# Nanobody variants against a bacterial mannose-6-phosphate isomerase domain protein

Our target was a bacterial mannose-6-phosphate isomerase type II C-terminal domain-containing protein.

Target sequence: MMQTTLRTETIERTQRPWGWYETISEVPGNKIKRIGVFPGQQLSLQKHHQRAEHWVVTEGIARVTLDDRQFDLKPGEYCDIAIGQVHRLANLTDGPVEIVEVQFGSYLGEDDIVRLQDDYGRN

Starting nanobody, numbered sequentially along the chain: DVQLVESGGGLVQPGGSLRLSCAASGRTISTISMGWFRQAPGKEREFIGAITRGTGTTYYALSEYGRFTISRDNSKNTLYLQMNSLRPEDTAVYYCAARRGGLLDRPEDYDYWGQGTLVTVSS

Predicted structure:
């Protein structure tokens, strides 16, 4: 049996005012990202027209807004975000918050975003 | 190991503005996360907003969006709460608090509290 040597792909971290993200994998129909949120920071309140998302918390306690609800997720906990559903990820702690986000949809471009409330003026 | 003293409370007319101060001693306020809370008679303490240690990122309760601003002056070791467009419902005792960990919006995660300053909003 031939042993397959796995190679680690170079993953670039994109910096944002609230933290960073890394695209881990992208194939037709899905994209996997890691997202980190700095202490006290939050992403824009946003929605997407052509994709759904699944979030798994991997570090810290994540505050999630999902439509009109807010709740906290600990490492290993998750939530689903449907197409068109309003959502936001926030870090209300003094430490890091990280998630793995899996996107599903017919179009996964970074321009599929409607920002409803953005602390950083990026609309 | 930090002492907090609020000041700046008083009587103000509806629609008015007021700035509260929280003088800290015993510790440099940039090294600890701090928050503002209020308590009306017969009600539980209500989270207003917080500022993180170090970077000074601010986070606010959704109900207070746009009316209140938290700031920090490290040279005076003082935390501020600027309150605008005040309403009779804002009448309460206002507290500053400081903490070492946990969630920014949970009063049980705050270790140090000031004595409070009364704000009365009335005609």
């Amino acid at each position: 049996m031939m042993q397959t040597t796995l190679r680690t792909e170079t993953i670039e971290r994109t910096q944002r005012p609230w933290g960073w993200y890394e695209t881990i994998s992208e194939v037709p129909g899905n994209k996997i990202k890691r997202i980190g949120v700095f202490p006290g920071q939050q992403l824009s309140l946003q929605k997407h027209h052509q994709r759904a998302e699944h979030w798994v918390v991997t570090e810290g306690i994540a505050r999630v807004t999902l439509d009109d609800r807010q709740f906290d997720l600990k490492p290993g906990e998750y939530c689903d975000i449907a197409i068109g559903q309003v959502h936001r990820l926030a870090n209300l702690t003094d430490g890091p918050v990280e998630i793995v986000e899996v996107q599903f949809g017919s179009y996964l471009g970074e321009d599929d975003i409607v920002r409803l409330q953005d602390d950083y003026g990026r609309n | 190991d930090v002492q907090l003293v609020e000041s700046g409370g008083g009587l103000v007319q509806p629609g008015g503005s007021l700035r509260l101060s929280c003088a800290a001693s015993g510790r440099t306020i940039s090294t600890i996360s701090m928050g503002w809370f209020r308590q009306a008679p017969g009600k539980e303490r209500e989270f207003i907003g917080a500022i993180t240690r170090g970077t000074g990122t601010t986070y606010y309760a959704l109900s207070e969006y746009g009316r209140f601003t938290i700031s920090r002056d490290n040279s005076k070791n003082t935390l501020y709460l600027q309150m605008n467009s005040l309403r009779p419902e804002d009448t309460a005792v206002y507290y500053c608090a400081a903490r070492r960990g946990g969630l920014l919006d949970r009063p049980e995660d705050y270790d140090y509290w000031g004595q409070g300053t009364l704000v009365t909003v009335s005609s």

Every structure and binding effect I describe came from computational prediction, not laboratory measurement.

## 1. Thr52Ile

Let's begin in the binder's CDR2, where Thr52Ile gave far better predicted binding than the start. With threonine, the nanobody had no reliable placement; with isoleucine, it settled against the target's loop residues Pro39 and Gly40. A larger, wholly nonpolar side chain plausibly suited that proline ring and exposed backbone. This design became the parent, meaning the best so far and the basis for further replacements.

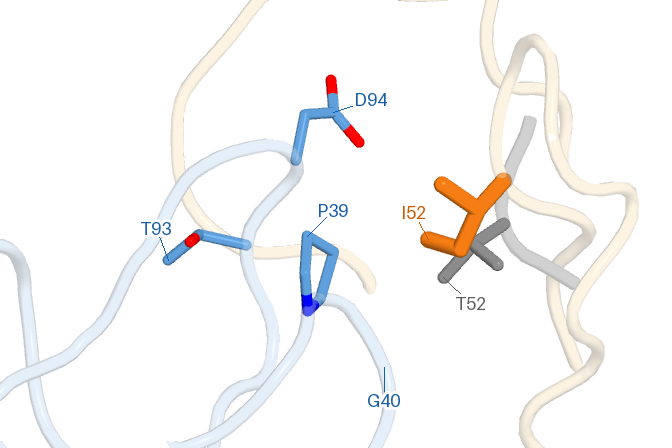
Thr52Ile beside target Pro39, Gly40 and Asp94, with the old side chain gray, the new one orange and target residues blue. Dashes in these pictures mark polar contacts in a single prediction; the text goes by what most predictions agree on, which may be fewer bonds.

## 2. Thr31Ser and Thr57Ser

After Thr31Ser and Thr57Ser, the modelled complex stayed about as stable as before. Binder position 31, in CDR1, made no lasting contact either way. Binder Thr57 grazed target Pro39, Gly40 and Gln41, and serine still grazed Pro39 and Gln41. Neither lost methyl group seemed to be doing much, and the parent stayed.

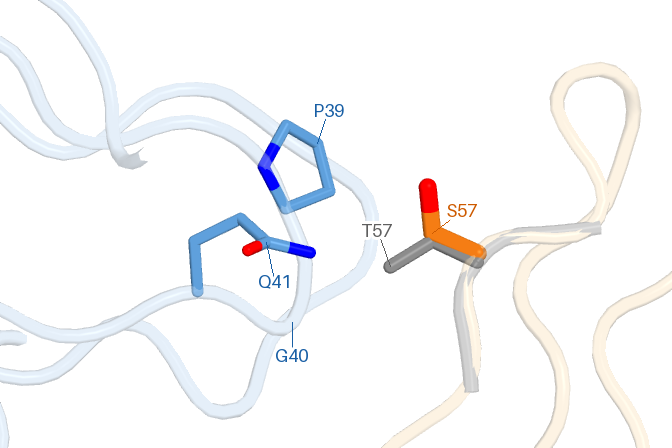
Thr57Ser near target Pro39, Gly40 and Gln41.

## 3. Arg99Leu and Leu103Ile

With Arg99Leu and Leu103Ile in CDR3, the predicted association improved. Binder position 99 exchanged a salt bridge to target Asp94 for simple packing against it. Binder Ile103 kept leucine's contact with target Ile61 but not with Leu92, and the binder's Asp105 also came off Leu92. Those contacts don't explain the gain, and I can't credit either replacement alone. Both were carried forward.

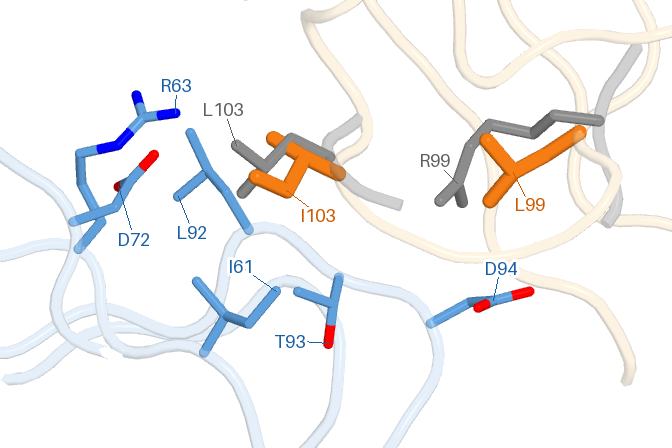
Arg99Leu and Leu103Ile with target Ile61, Leu92 and Asp94.

## 4. Ile103Arg

Against the new parent, the Ile103Arg design lost on predicted affinity. The arginine left target Ile61 and formed a salt bridge with Asp72, while the backbone of binder Gly102 gained hydrogen bonding to target Asp94. So why the decline? The new positive charge also sat near the target's Arg63, and repulsion, perhaps with the lost nonpolar packing, may have outweighed those gains.

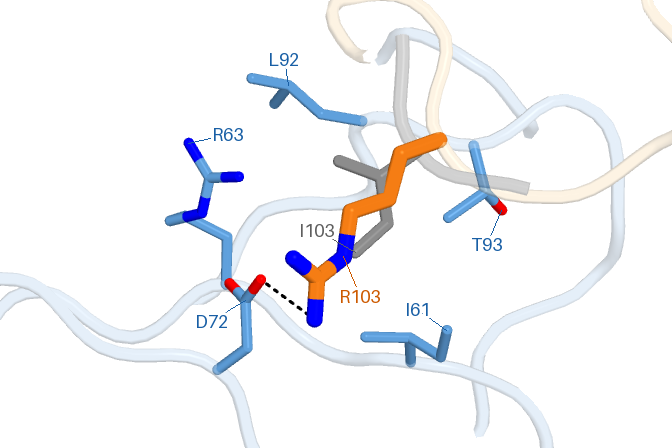
Ile103Arg among target Ile61, Arg63 and Asp72.

## 5. Arg106Tyr

Introducing Arg106Tyr brought a decline in computed binding. This CDR3 arginine had formed a salt bridge with Asp72 on a target strand, despite lying near the target's Arg63. Tyrosine offered Asp72 a neutral hydrogen bond instead. That was probably a poor trade, even with a new backbone hydrogen bond from binder Gly102 to target Asp94.

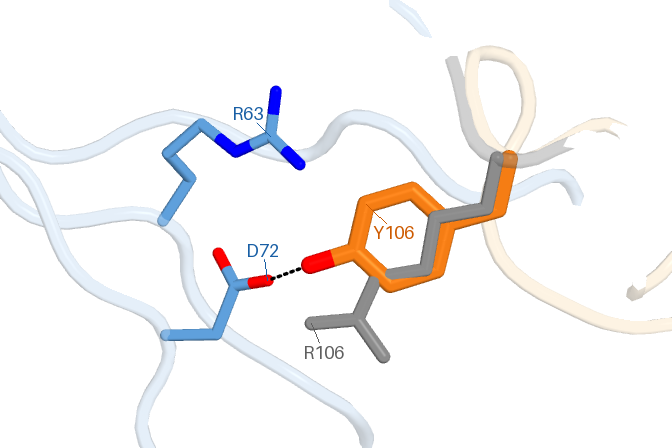
Arg106Tyr beside target Arg63 and Asp72.

## 6. Tyr59Met and Arg106His

The prediction for Tyr59Met with Arg106His placed the design roughly level with the parent, which was retained. In CDR2, Met59 preserved tyrosine's packing against target Leu92 and also reached Gly40. Binder His106 gave up the salt bridge, only brushing target Arg63 and Asp72, and binder Leu99 came away from Asp94. A gain may have offset a loss, or neither replacement mattered much.

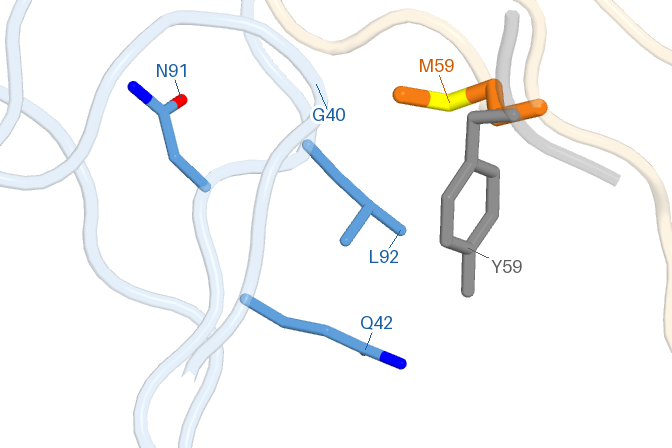
Tyr59Met with target Gly40, Gln42 and Leu92.

## 7. Asp105Tyr and Arg106Lys

Asp105Tyr with Arg106Lys, compared with the parent, was predicted to bind worse. Binder Asp105 had formed a salt bridge with target Arg63; tyrosine hydrogen-bonded there instead and leaned on Leu92. Binder Lys106, though still positive, held no stable contact. Losing the charge pairing with target Arg63 and Asp72 likely cost more than the binder recovered at Asp94, where its Gly102 gained a backbone hydrogen bond and its Leu104 gained packing.

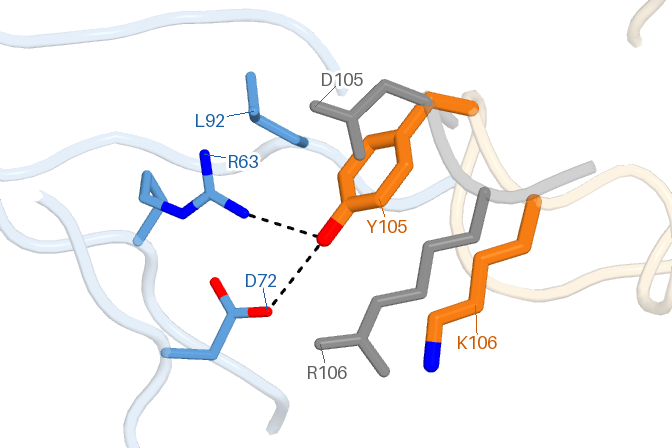
Asp105Tyr and Arg106Lys near target Arg63, Asp72 and Leu92.

## 8. Ile52Leu and Ile103Arg

Owing to Ile52Leu and Ile103Arg, the modelled complex weakened greatly. In the parent, Ile52 lay against target Pro39, Gly40 and Asp94, and Ile103 against target Ile61; now the binder had no dependable position. Remember that Ile103Arg alone did less harm. That suggests leucine added to the damage, perhaps because its branching fitted the loop less well.

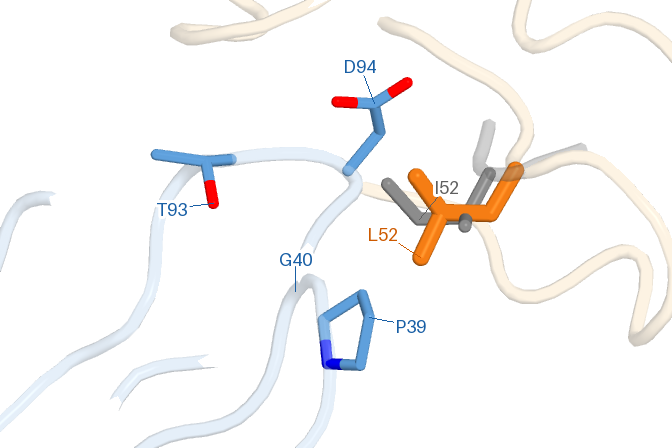
Ile52Leu with target Pro39, Gly40 and Asp94.

## 9. Ile52Asn and Gly101His

With Ile52Asn and Gly101His, the predicted association deteriorated sharply, leaving no trustworthy arrangement to inspect. Asparagine put a polar amide where isoleucine had covered the target's Pro39 and Gly40. Histidine added bulk in CDR3, where glycine had just skimmed target Asp94. I suspect position 52, given its history, but either replacement could have contributed.

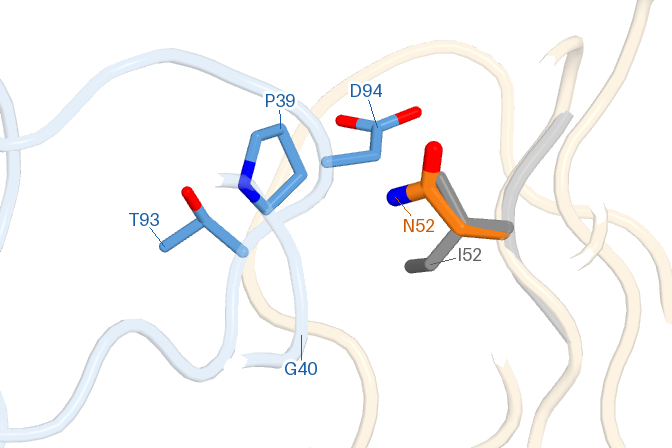
Ile52Asn, laid onto the parent's pose, beside target Pro39, Gly40 and Asp94.

## 10. Thr57Pro and Leu104Trp

Against the parent, the design carrying Thr57Pro and Leu104Trp lost heavily on predicted affinity. Binder Trp104 kept leucine's backbone hydrogen bond to target Leu92 and its packing with Leu92 and Thr93. It also spread over target Pro39, Gly40 and Asp94, hydrogen-bonding to the last.

Meanwhile, the binder's Ser33, Ile52 and Leu99 all lost their packing against Asp94, and its Pro57 lacked threonine's contact with Gly40. The big ring may have crowded out its neighbours, or proline may have distorted CDR2.

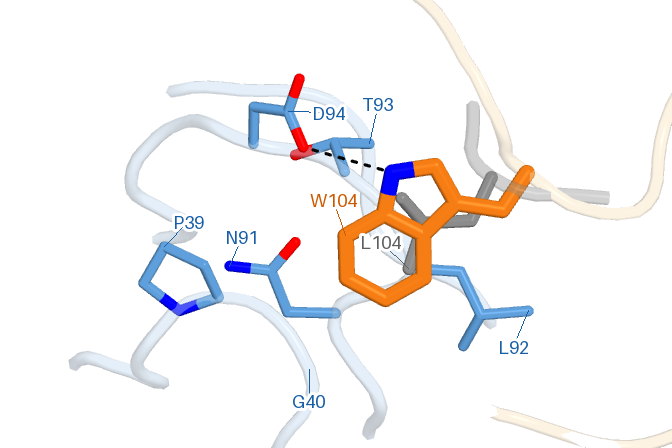
Leu104Trp among target Pro39, Gly40, Leu92, Thr93 and Asp94.

## 11. Thr31Ser

Introducing Thr31Ser alone produced no real shift in expected binding. Neither side chain engaged the target consistently, which fitted what we saw in design 2. The replacement was not kept.

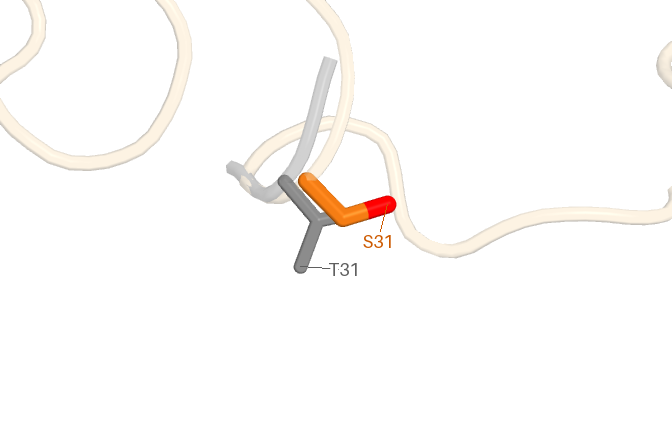
Thr31Ser, with no target residue close enough to draw.

## 12. Ile103Thr and Asp109Ser

The calculation put Ile103Thr with Asp109Ser about level with the parent, and neither was kept. Binder Thr103 exchanged packing against target Ile61 for glancing contacts with Ile61, Arg63, Asp72, Leu92 and Thr93. Binder position 109 had no persistent partner before or after. Apparently position 103 could accept a small, neutral side chain, at least in this pairing.

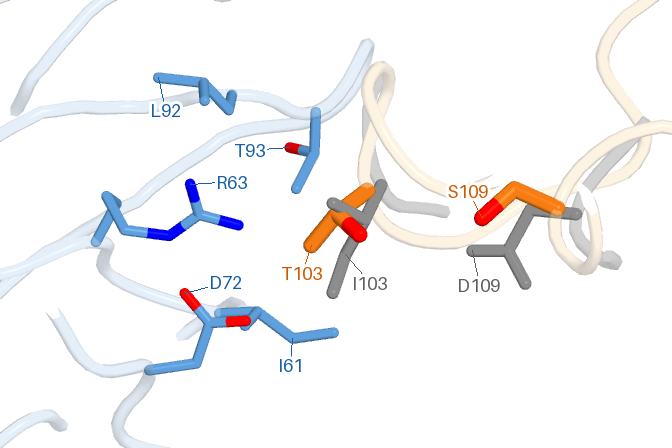
Ile103Thr and Asp109Ser, with target Ile61, Arg63, Asp72 and Leu92.

## 13. Gly102Asn

For Gly102Asn versus the parent, the computed verdict was roughly equivalent binding. The CDR3 glycine had lightly touched target Leu92, Thr93 and Asp94, whereas asparagine made a backbone-to-backbone hydrogen bond with Asp94. Notice that an added hydrogen bond brought no evident benefit. Glycine stayed.

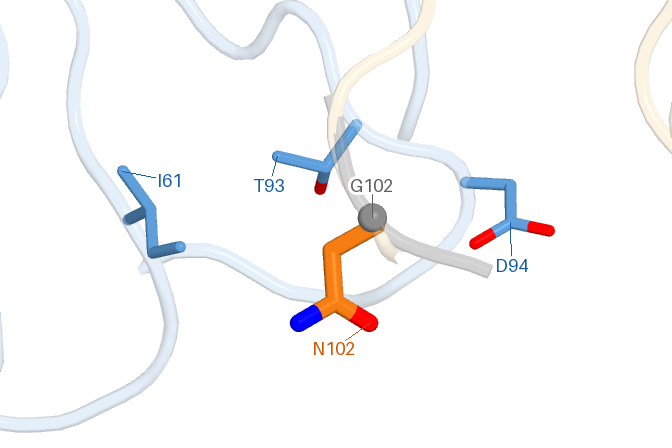
Gly102Asn near target Ile61, Thr93 and Asp94.

## 14. Ser33Pro and Ile103Gln

Owing to Ser33Pro and Ile103Gln, the predicted complex became far weaker and lost any well-defined pose. In CDR1, Ser33 had nestled against target Asp94 and hydrogen-bonded to it. Proline cannot donate such a bond, and it constrains the backbone. Glutamine, meanwhile, replaced the binder's nonpolar contact with target Ile61 with a polar group. Either could have been responsible.

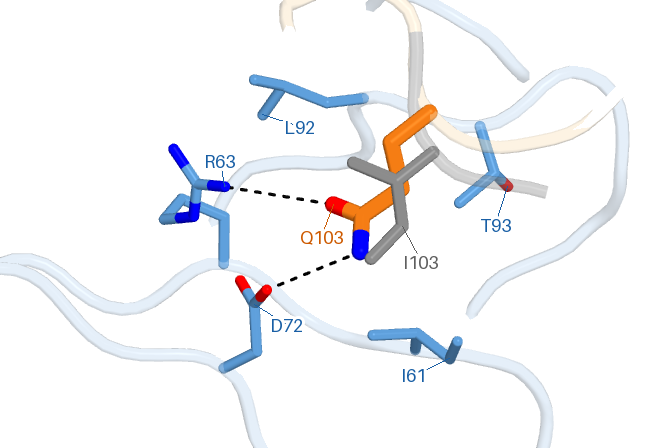
Ile103Gln with target Ile61, Arg63 and Asp72.

## 15. Ser33Asn and Arg100Lys

With Ser33Asn and Arg100Lys, the modelled association improved. Binder Asn33 retained serine's hydrogen bonding and packing with target Asp94, and binder Lys100 just reached that residue, where arginine had made no regular contact. The binder's Asp105 regained target Leu92, while its Leu99 and Leu104 lost Asp94 and Thr93, respectively.

A better-placed donor or a nearby positive charge may have suited the aspartate, but the contacts don't settle it. Both replacements entered the parent.

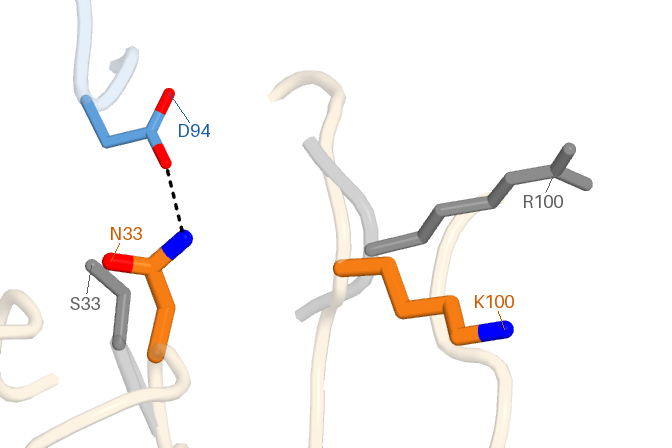
Ser33Asn and Arg100Lys around target Asp94.

## 16. Ile52His

Against this updated parent, Ile52His lost by a wide margin on predicted affinity. Isoleucine had rested on target Gly40 and Asp94; histidine lay on Pro39 and Gly40 and hydrogen-bonded to Asp94. The binder's Thr57, Tyr59 and Tyr65 picked up target Gln41, Gln42 and Gln117, respectively, but its Asn33 stopped packing against Asp94. My reading is that the polar ring disturbed a close fit that the added contacts couldn't replace.

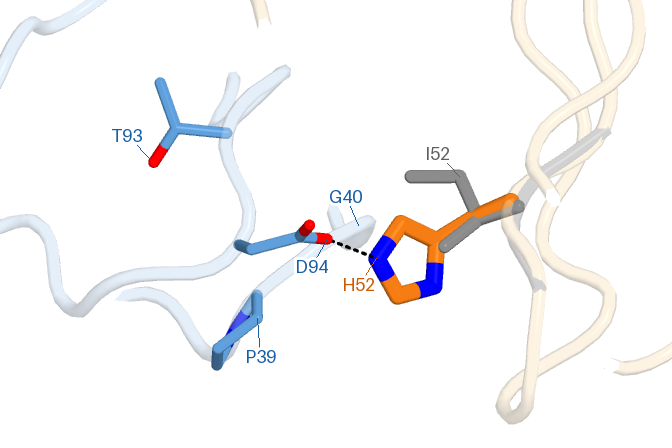
Ile52His beside target Pro39, Gly40 and Asp94, with the parent laid onto the new pose.

## 17. Asn33Arg and Arg53Tyr

Introducing Asn33Arg and Arg53Tyr brought a steep decline in predicted binding. In CDR2, Arg53 had formed a salt bridge with target Asp94, whereas tyrosine found no firm contact. Binder Arg33 took over that bridge in place of asparagine's hydrogen bond. The binder also shifted, its Thr57 moving from target Gly40 to Gln41. Supplying the charge from another position apparently wasn't enough, though we can't separate these replacements.

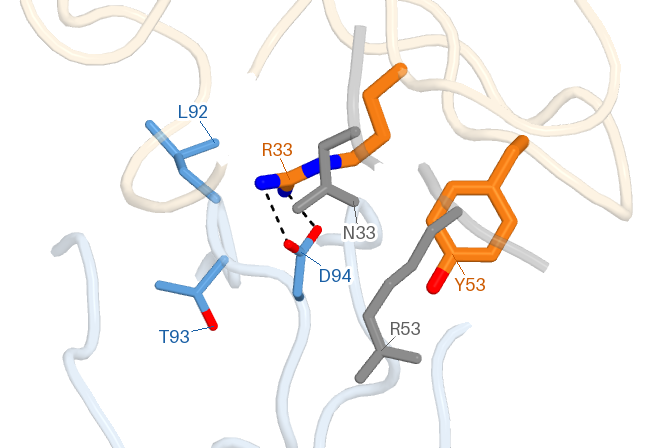
Asn33Arg and Arg53Tyr with target Leu92, Thr93 and Asp94.

## What the predictions favored

The best overall was design 15, carrying Ser33Asn, Thr52Ile, Arg99Leu, Arg100Lys and Leu103Ile. It was predicted to bind far better than the start, with moderate confidence in its interface.

Final sequence: DVQLVESGGGLVQPGGSLRLSCAASGRTISTINMGWFRQAPGKEREFIGAIIRGTGTTYYALSEYGRFTISRDNSKNTLYLQMNSLRPEDTAVYYCAALKGGILDRPEDYDYWGQGTLVTVSS

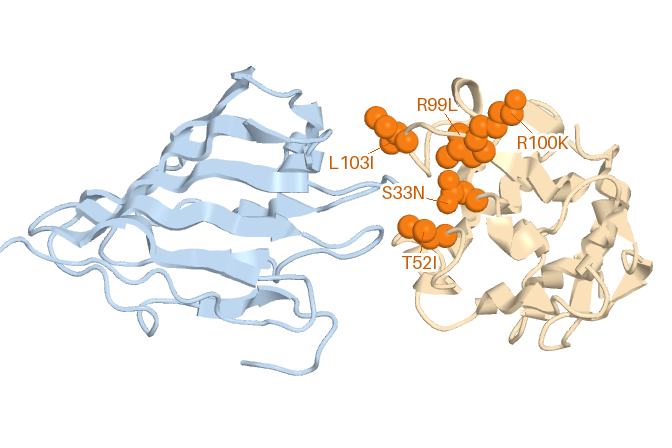
The whole final complex, with the target pale blue, the binder pale orange and side chains differing from the start as orange spheres.

So what did this target want? Most clearly, the predictions favored isoleucine at binder position 52, against target Gly40 and Asp94. Around Asp94, they favored a compact hydrogen-bonding residue at binder position 33 and a salt bridge from Arg53. The binder's Thr57 and Tyr59 added packing against target Gly40 and Leu92.

In CDR3, they favored a modest, uncharged residue at 103 near target Ile61, and Leu104 with its backbone bonded to target Leu92. The binder's Asp105 and Arg106 supplied opposite charges to target Arg63 and Asp72.

They argued against threonine or histidine at binder position 52, arginine at 103 and tyrosine at 106. More tentatively, because these came in pairs, they disfavored leucine or asparagine at 52, proline at 33 or 57, tryptophan at 104, and removing the charge at 53 or 105.